# An antibody Fv against tubulin-specific chaperone A

The binder covers a broad, helical surface of arthropod tubulin-specific chaperone A, where acidic and basic side chains surround a few greasy ones. All structures and outcomes here are computed predictions, with no experimental check.

Target sequence: MADPRVRQIFIKSGVVKRYAKEKISYEKEAEKEKQRLEKFRRENRDEHDIKKQEEVIQENLMMIPDCQRKLRAAYDELNDMLKNEKDLEEKDEYIKAKDVLKEAEPELA

Starting design: VH: EVKLEESGGGLVQPGGSMKLSCVASGFSFSLFVLNWVRQSPEKGLEWVAEILSTSDEDVTYYAESVKGRFTISSDKSKRSVYLQMNNLRAEDTGIYFCSLRRLSFLYWGQGTLVTVSS VL: QAVVTQESALTTSPGETVTLTCRSSTGAVTPGQGANWVQEKPDHLFTGLIGGTSKRAPGVPARFSGSLIGDKAALTITGAQTDDEAIYFCALEYPDGRVFGGGTKLTVL

Numbering is sequential along each chain and follows no antibody scheme. Binder residues are marked VH or VL; unmarked residues belong to the target.

## The CDR-H1, CDR-H3 and CDR-L1 contacts

Does VH S104Q strengthen the binder's hold on the target? No, predicted binding gets weaker. In CDR-H3, VH Ser104 hydrogen-bonds to Asp66. Glutamine keeps that bond, adds a backbone one and packs against Asp66 and Lys70. However, VH Arg102 stops packing on Glu59 and VH Leu103 on Asp66, so the longer side chain may unsettle its loop.

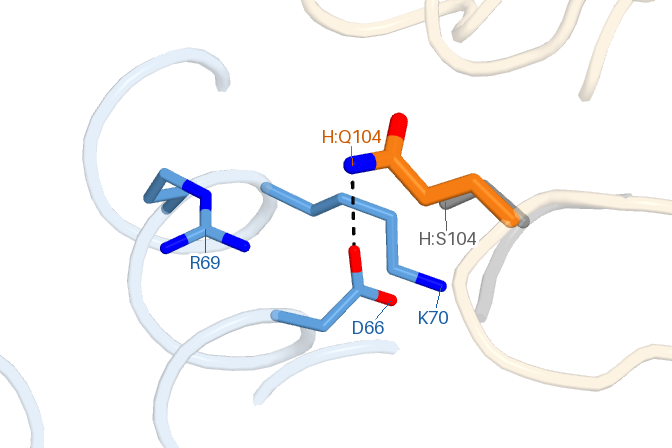
VH S104Q beside Asp66, Arg69 and Lys70, with the old side chain gray, the new one orange and target residues blue. The close-ups each come from a single predicted structure, whose polar contacts are dashed; only those that persist from model to model count as bonds in the text.

Does VH S28I + VL T26L do anything to binding at all? Yes, it is predicted to weaken it. VH Ile28 trades serine's backbone hydrogen bond to Glu59 for packing on Val56 and Glu59. VL Leu26 simply repeats threonine's contacts with Arg7, Gln8 and Ile11. The lost bond may matter, but neither mutation is tested alone.

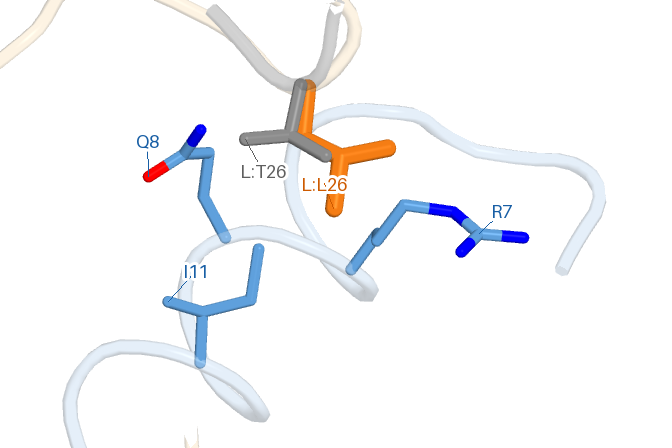
VL T26L beside Arg7, Gln8 and Ile11.

Is the VH V33K + VH L103F variant an improvement or a regression over the best design so far? A large predicted regression. VH Val33 only grazes Glu22 and Tyr26, whereas lysine forms a salt bridge with Glu22. VH Phe103 packs on Glu59 and Met62, giving up leucine's contacts with Met63 and Asp66. The binder shifts, and although new contacts form, VH Glu50 loses its salt bridge with Arg18. Both larger residues may be hard to accommodate.

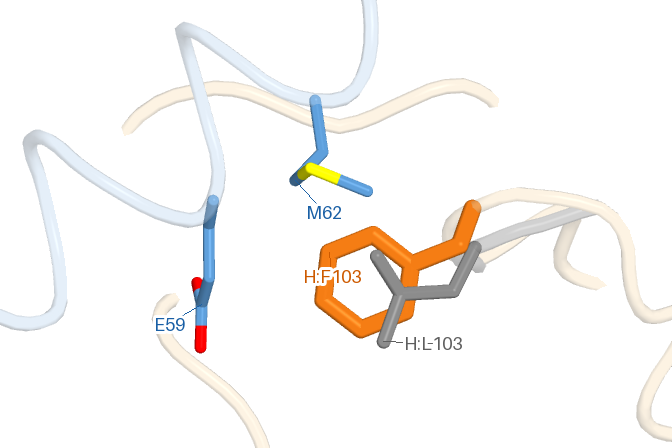
VH L103F beside Glu59 and Met62, with the old binder laid onto the new pose.

Does VH V33Y + VL G32Y tighten the hold? No, predicted binding gets much weaker, and the binder cannot be placed reliably. VL Gly32 had hydrogen-bonded through its backbone to Tyr19 and Glu77. Such a close approach may leave no room for a ring, though tyrosine at VH 33 could also crowd the interface.

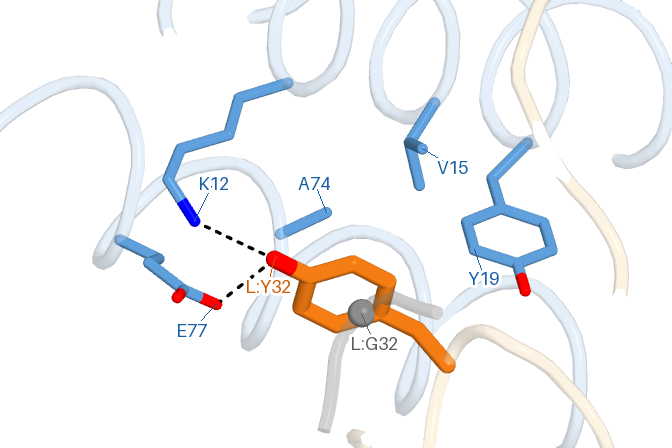
VL G32Y with Lys12, Val15, Tyr19, Ala74 and Glu77.

Does VH V33Y + VH R102V affect binding? Yes, it greatly weakens it in the prediction, again leaving the placement uncertain. Valine cannot supply VH Arg102's salt bridge with Glu59 and has less reach toward Met63. Every variant enlarging VH Val33 fares badly, which suggests limited space, but each carries a second mutation.

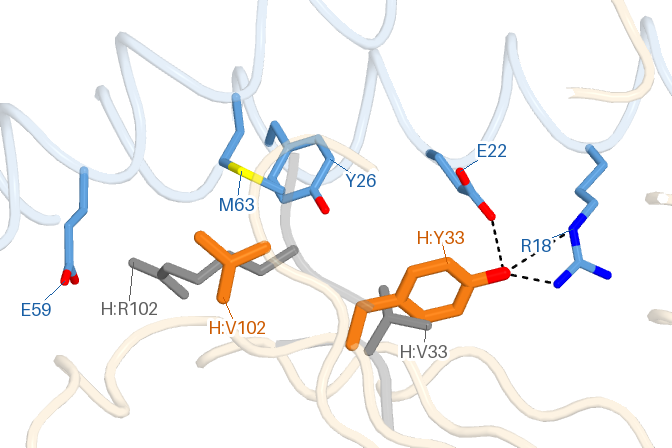
VH V33Y + VH R102V with Arg18, Glu22, Tyr26, Glu59 and Met63.

## Around Arg18, Lys21 and Glu59

In terms of binding, is VH E50W + VL G27N a step forward or back? A large step back, as modelled. VH Glu50 pairs with Arg18, while tryptophan merely brushes Arg18 and Glu22. VL Asn27 packs on Ile11, where glycine had just skimmed Gln8. CDR-H3 also loses packing on Met62 and Met63. Removing a countercharge from Arg18 is a plausible cause, though not an isolated one.

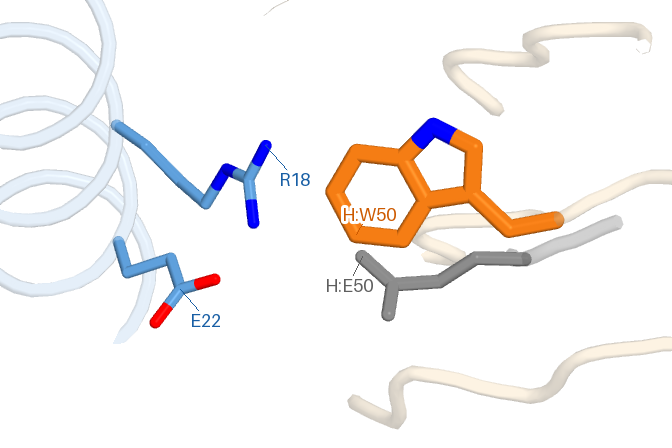
VH E50W beside Arg18 and Glu22.

Does VH F27R strengthen binding? No, predicted binding stays roughly where it was. VH Phe27 hardly reaches Glu59, and arginine forms a salt bridge with it. Meanwhile VH Ser28 loses its backbone bond to Glu59 and VH Glu57 its salt bridge with Lys21, so gains and losses may cancel.

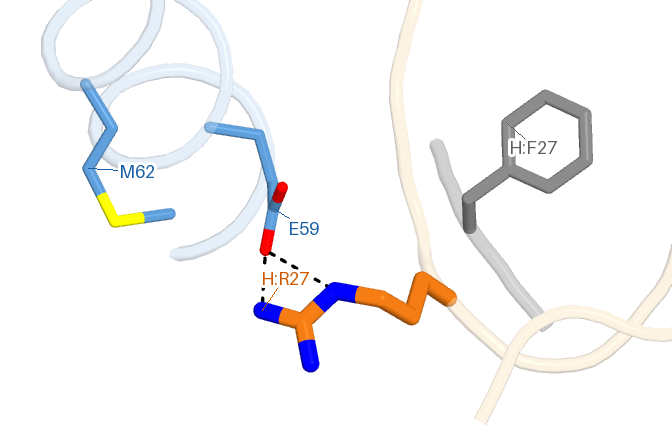
VH F27R beside Glu59 and Met62.

Does VH V59A do anything to binding? Yes, it is predicted to weaken it sharply. Both valine and alanine make only glancing contact with Lys21, so the contacts do not explain this. Valine might help support the shape of CDR-H2.

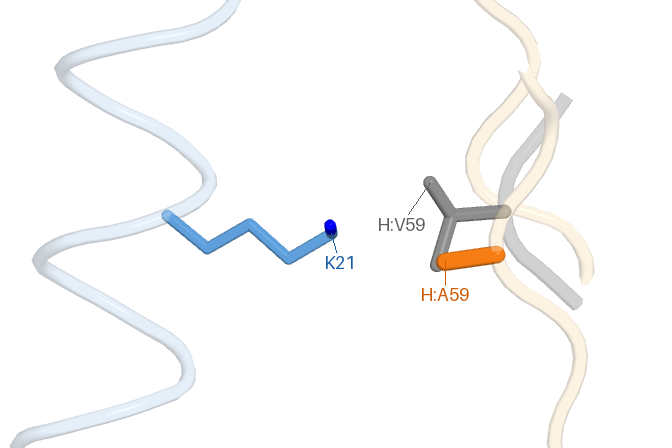
VH V59A beside Lys21.

Is VH S28L + VH L103I an improvement or a regression? A predicted regression. VH Leu28 keeps the backbone bond to Glu59 and adds packing on Glu55, Val56 and Glu59. VH Ile103 retains Met62 and Asp66 but loses Met63. Both replacements for VH Leu103 give up that methionine, hinting that leucine's shape suits the patch, although neither comes alone. The starting design remains the best so far.

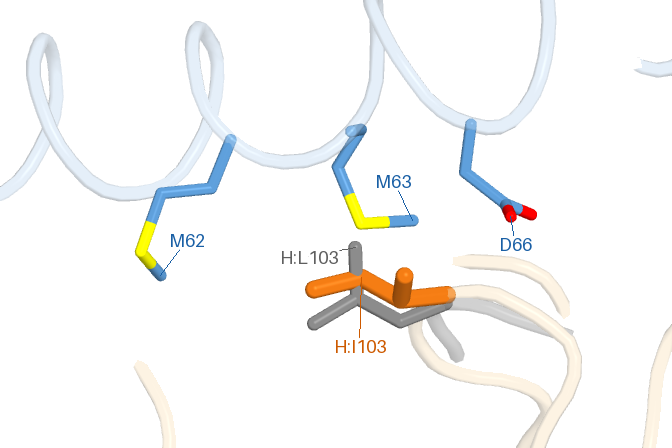
VH L103I beside Met62, Met63 and Asp66.

## The VL loops and the tip of CDR-H2

Does VL P31E + VL P95G strengthen the binder's hold? Yes, it strengthens predicted binding, and both mutations carry forward. VL Pro31 packs on Glu77, whereas glutamate makes a backbone hydrogen bond to it, perhaps using the amide hydrogen that proline lacks. VL Gly95 gives up proline's packing on Phe10, Ile11 and Gly14. Elsewhere, VH Ser104 gains a hydrogen bond to Lys70. This pair alone cannot show which mutation helps.

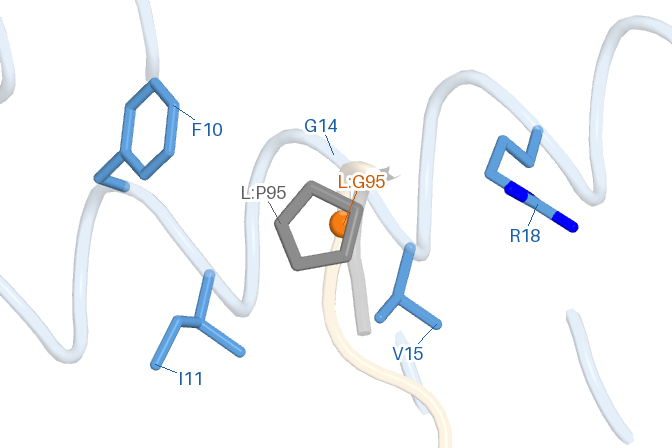
VL P95G with Phe10, Ile11, Gly14, Val15 and Arg18.

Does VL Y94F change binding at all? Not really, it is neutral in the prediction, and tyrosine stays. Either ring packs on Ile11, so the hydroxyl appears to add little.

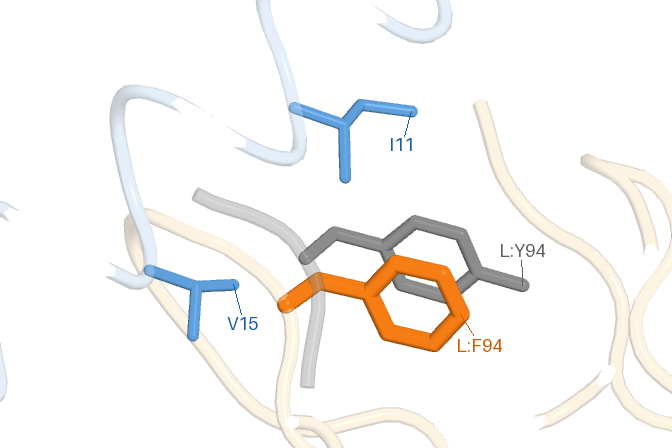
VL Y94F beside Ile11 and Val15.

Is VH S55R + VL G34Q an improvement or a regression over the best design so far? A predicted improvement, and both are kept. VH Ser55 hydrogen-bonds to Glu29. Arginine retains the backbone bond, forms salt bridges with Glu29 and Glu33, and packs on both and on Arg36, despite the latter's like charge. VL Gln34 packs on Tyr19 and Lys70, where glycine made no lasting contact, while the VH Ser104 bond to Lys70 disappears. Matching an acidic patch and filling a gap could each contribute.

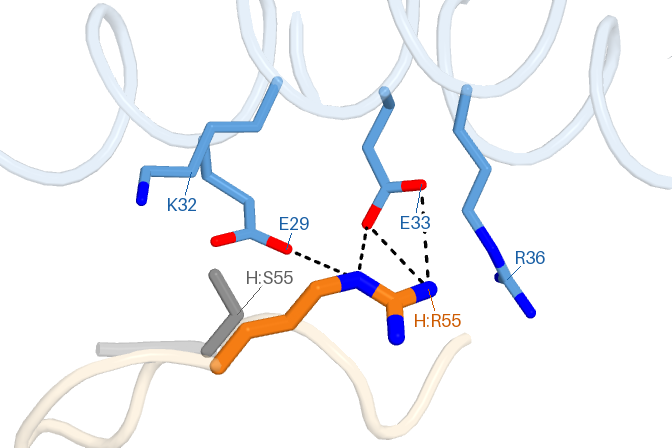
VH S55R with Glu29, Lys32, Glu33 and Arg36.

Does VH R101G + VL G95R make the hold stronger? No, predicted binding gets far weaker, with no dependable binding position. Glycine removes VH Arg101's salt bridge with Glu22 and may loosen CDR-H3. At VL 95, arginine puts a long cation where glycine lay near Ile11, Gly14, Val15 and Arg18. Either could be disruptive.

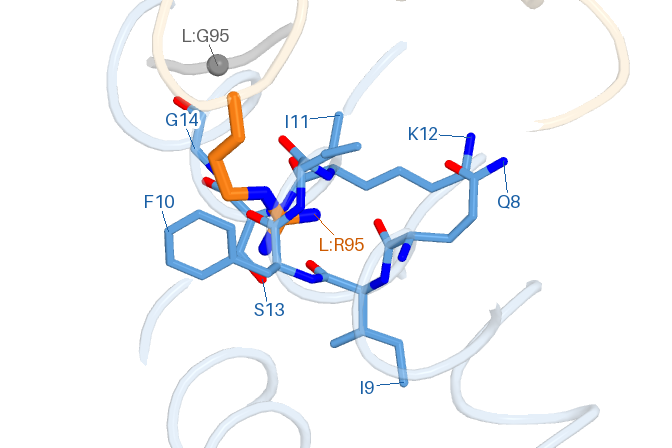
VL G95R laid onto the earlier design's pose, with the target stretch from Gln8 to Gly14.

Does VL G95P have any effect on binding? Yes, it is predicted to strengthen it, and the proline is carried forward. Packing on Phe10, Ile11 and Gly14 returns. A compact, rigid ring probably suits the space left by Gly14's missing side chain. This reversal suggests that the earlier gain came from VL P31E, despite VL P95G.

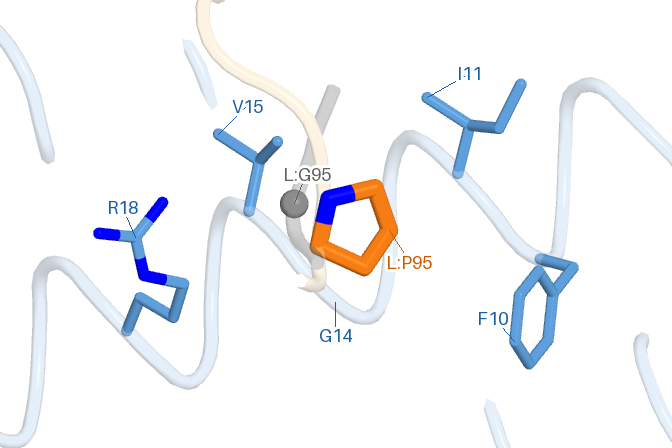
VL G95P with Phe10, Ile11, Gly14, Val15 and Arg18.

## The surfaces near Tyr26 and Glu77

In binding terms, does VH L31I + VL E93N move the design forward or back? Back, by the prediction. VH Leu31 now spans two helices, packing on Tyr26, Glu29, Asn60 and Met63. Isoleucine keeps the first two and adds Ser25, but loses the other helix. VL Asn93 exchanges glutamate's salt bridge with Arg18 for a hydrogen bond to Tyr19. New hydrogen bonds from VH Ser28 and VH Ser30 apparently do not compensate.

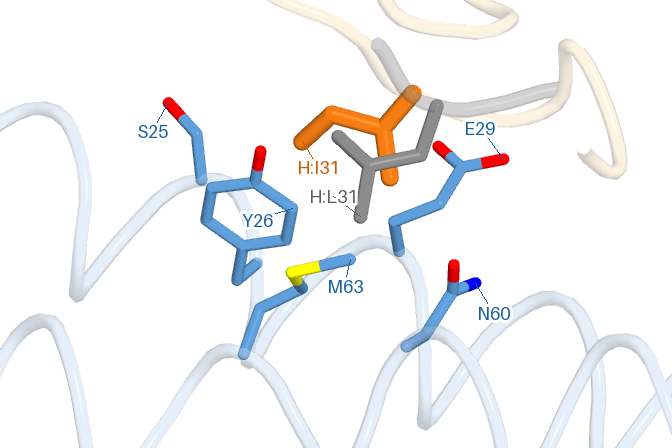
VH L31I with Ser25, Tyr26, Glu29, Asn60 and Met63.

Does VH L31F + VH E57D strengthen the hold? No, predicted binding gets weaker. VH Phe31 keeps all of leucine's partners and adds Glu59. VH Asp57, one methylene shorter than glutamate, loses the salt bridge with Lys21. Insufficient reach is a reasonable explanation, although the ring's bulk may also cost something.

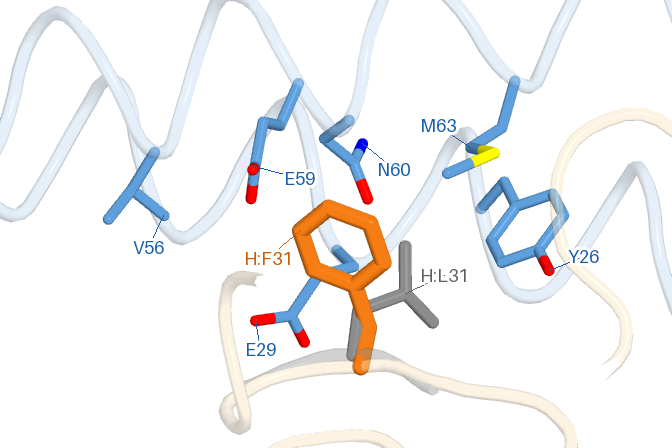
VH L31F with Tyr26, Glu29, Val56, Glu59, Asn60 and Met63.

Does VL E31K do anything to binding? Not really, it is predicted to be neutral, and glutamate stays. Lysine loses packing on Ala73 but keeps the backbone bond to Glu77. Since reversing the charge matters so little, the backbone probably does the work here.

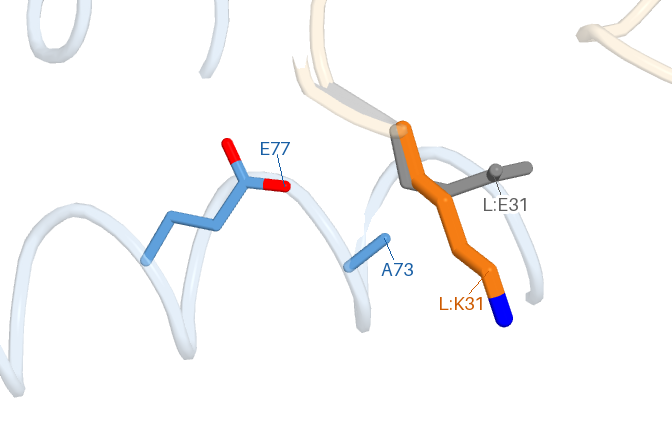
VL E31K beside Ala73 and Glu77.

## The whole interface

The overall best design carries VH S55R + VL P31E + VL G34Q, with VL Pro95 restored. Its interface is modelled confidently, and its predicted binding is far better than the starting design's.

Final design: VH: EVKLEESGGGLVQPGGSMKLSCVASGFSFSLFVLNWVRQSPEKGLEWVAEILSTRDEDVTYYAESVKGRFTISSDKSKRSVYLQMNNLRAEDTGIYFCSLRRLSFLYWGQGTLVTVSS VL: QAVVTQESALTTSPGETVTLTCRSSTGAVTEGQQANWVQEKPDHLFTGLIGGTSKRAPGVPARFSGSLIGDKAALTITGAQTDDEAIYFCALEYPDGRVFGGGTKLTVL

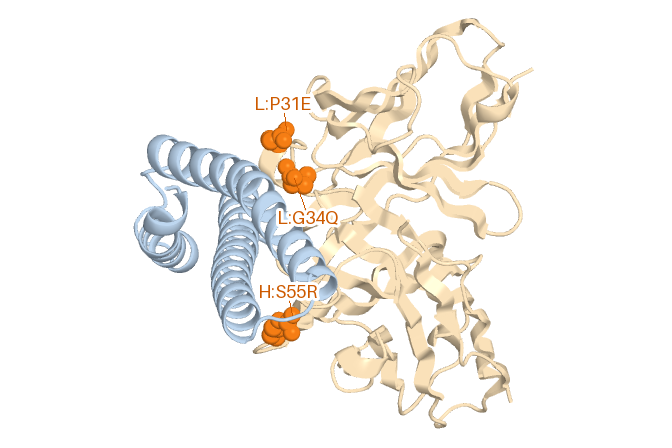
The final complex, with the target pale blue, the binder pale orange and side chains that differ from the start as orange spheres.

The predictions favor matched charges with enough reach: VH Glu50 and VL Glu93 at Arg18, VH Glu57 at Lys21, VH Arg101 at Glu22, VH Arg102 at Glu59, and VH Arg55 at Glu29 and Glu33. They also favor closely fitted packing: leucines at VH 31 and VH 103 around Met63, an aromatic ring at VL 94 on Ile11, proline at VL 95 over Gly14, and glutamine at VL 34 against Tyr19 and Lys70. Glu77 takes backbone bonds from VL Gly32 and from VL 31, where either charge serves. Apart from VL 94, VL 95 and that charge tolerance, these preferences rest largely on paired mutations.

The predictions argue against glutamine in place of VH Ser104 and alanine in place of VH Val59. More tentatively, they disfavor bulk at VH 33 or VL 32, greasy residues at VH 28, and exchanging an established salt bridge for extra contact elsewhere.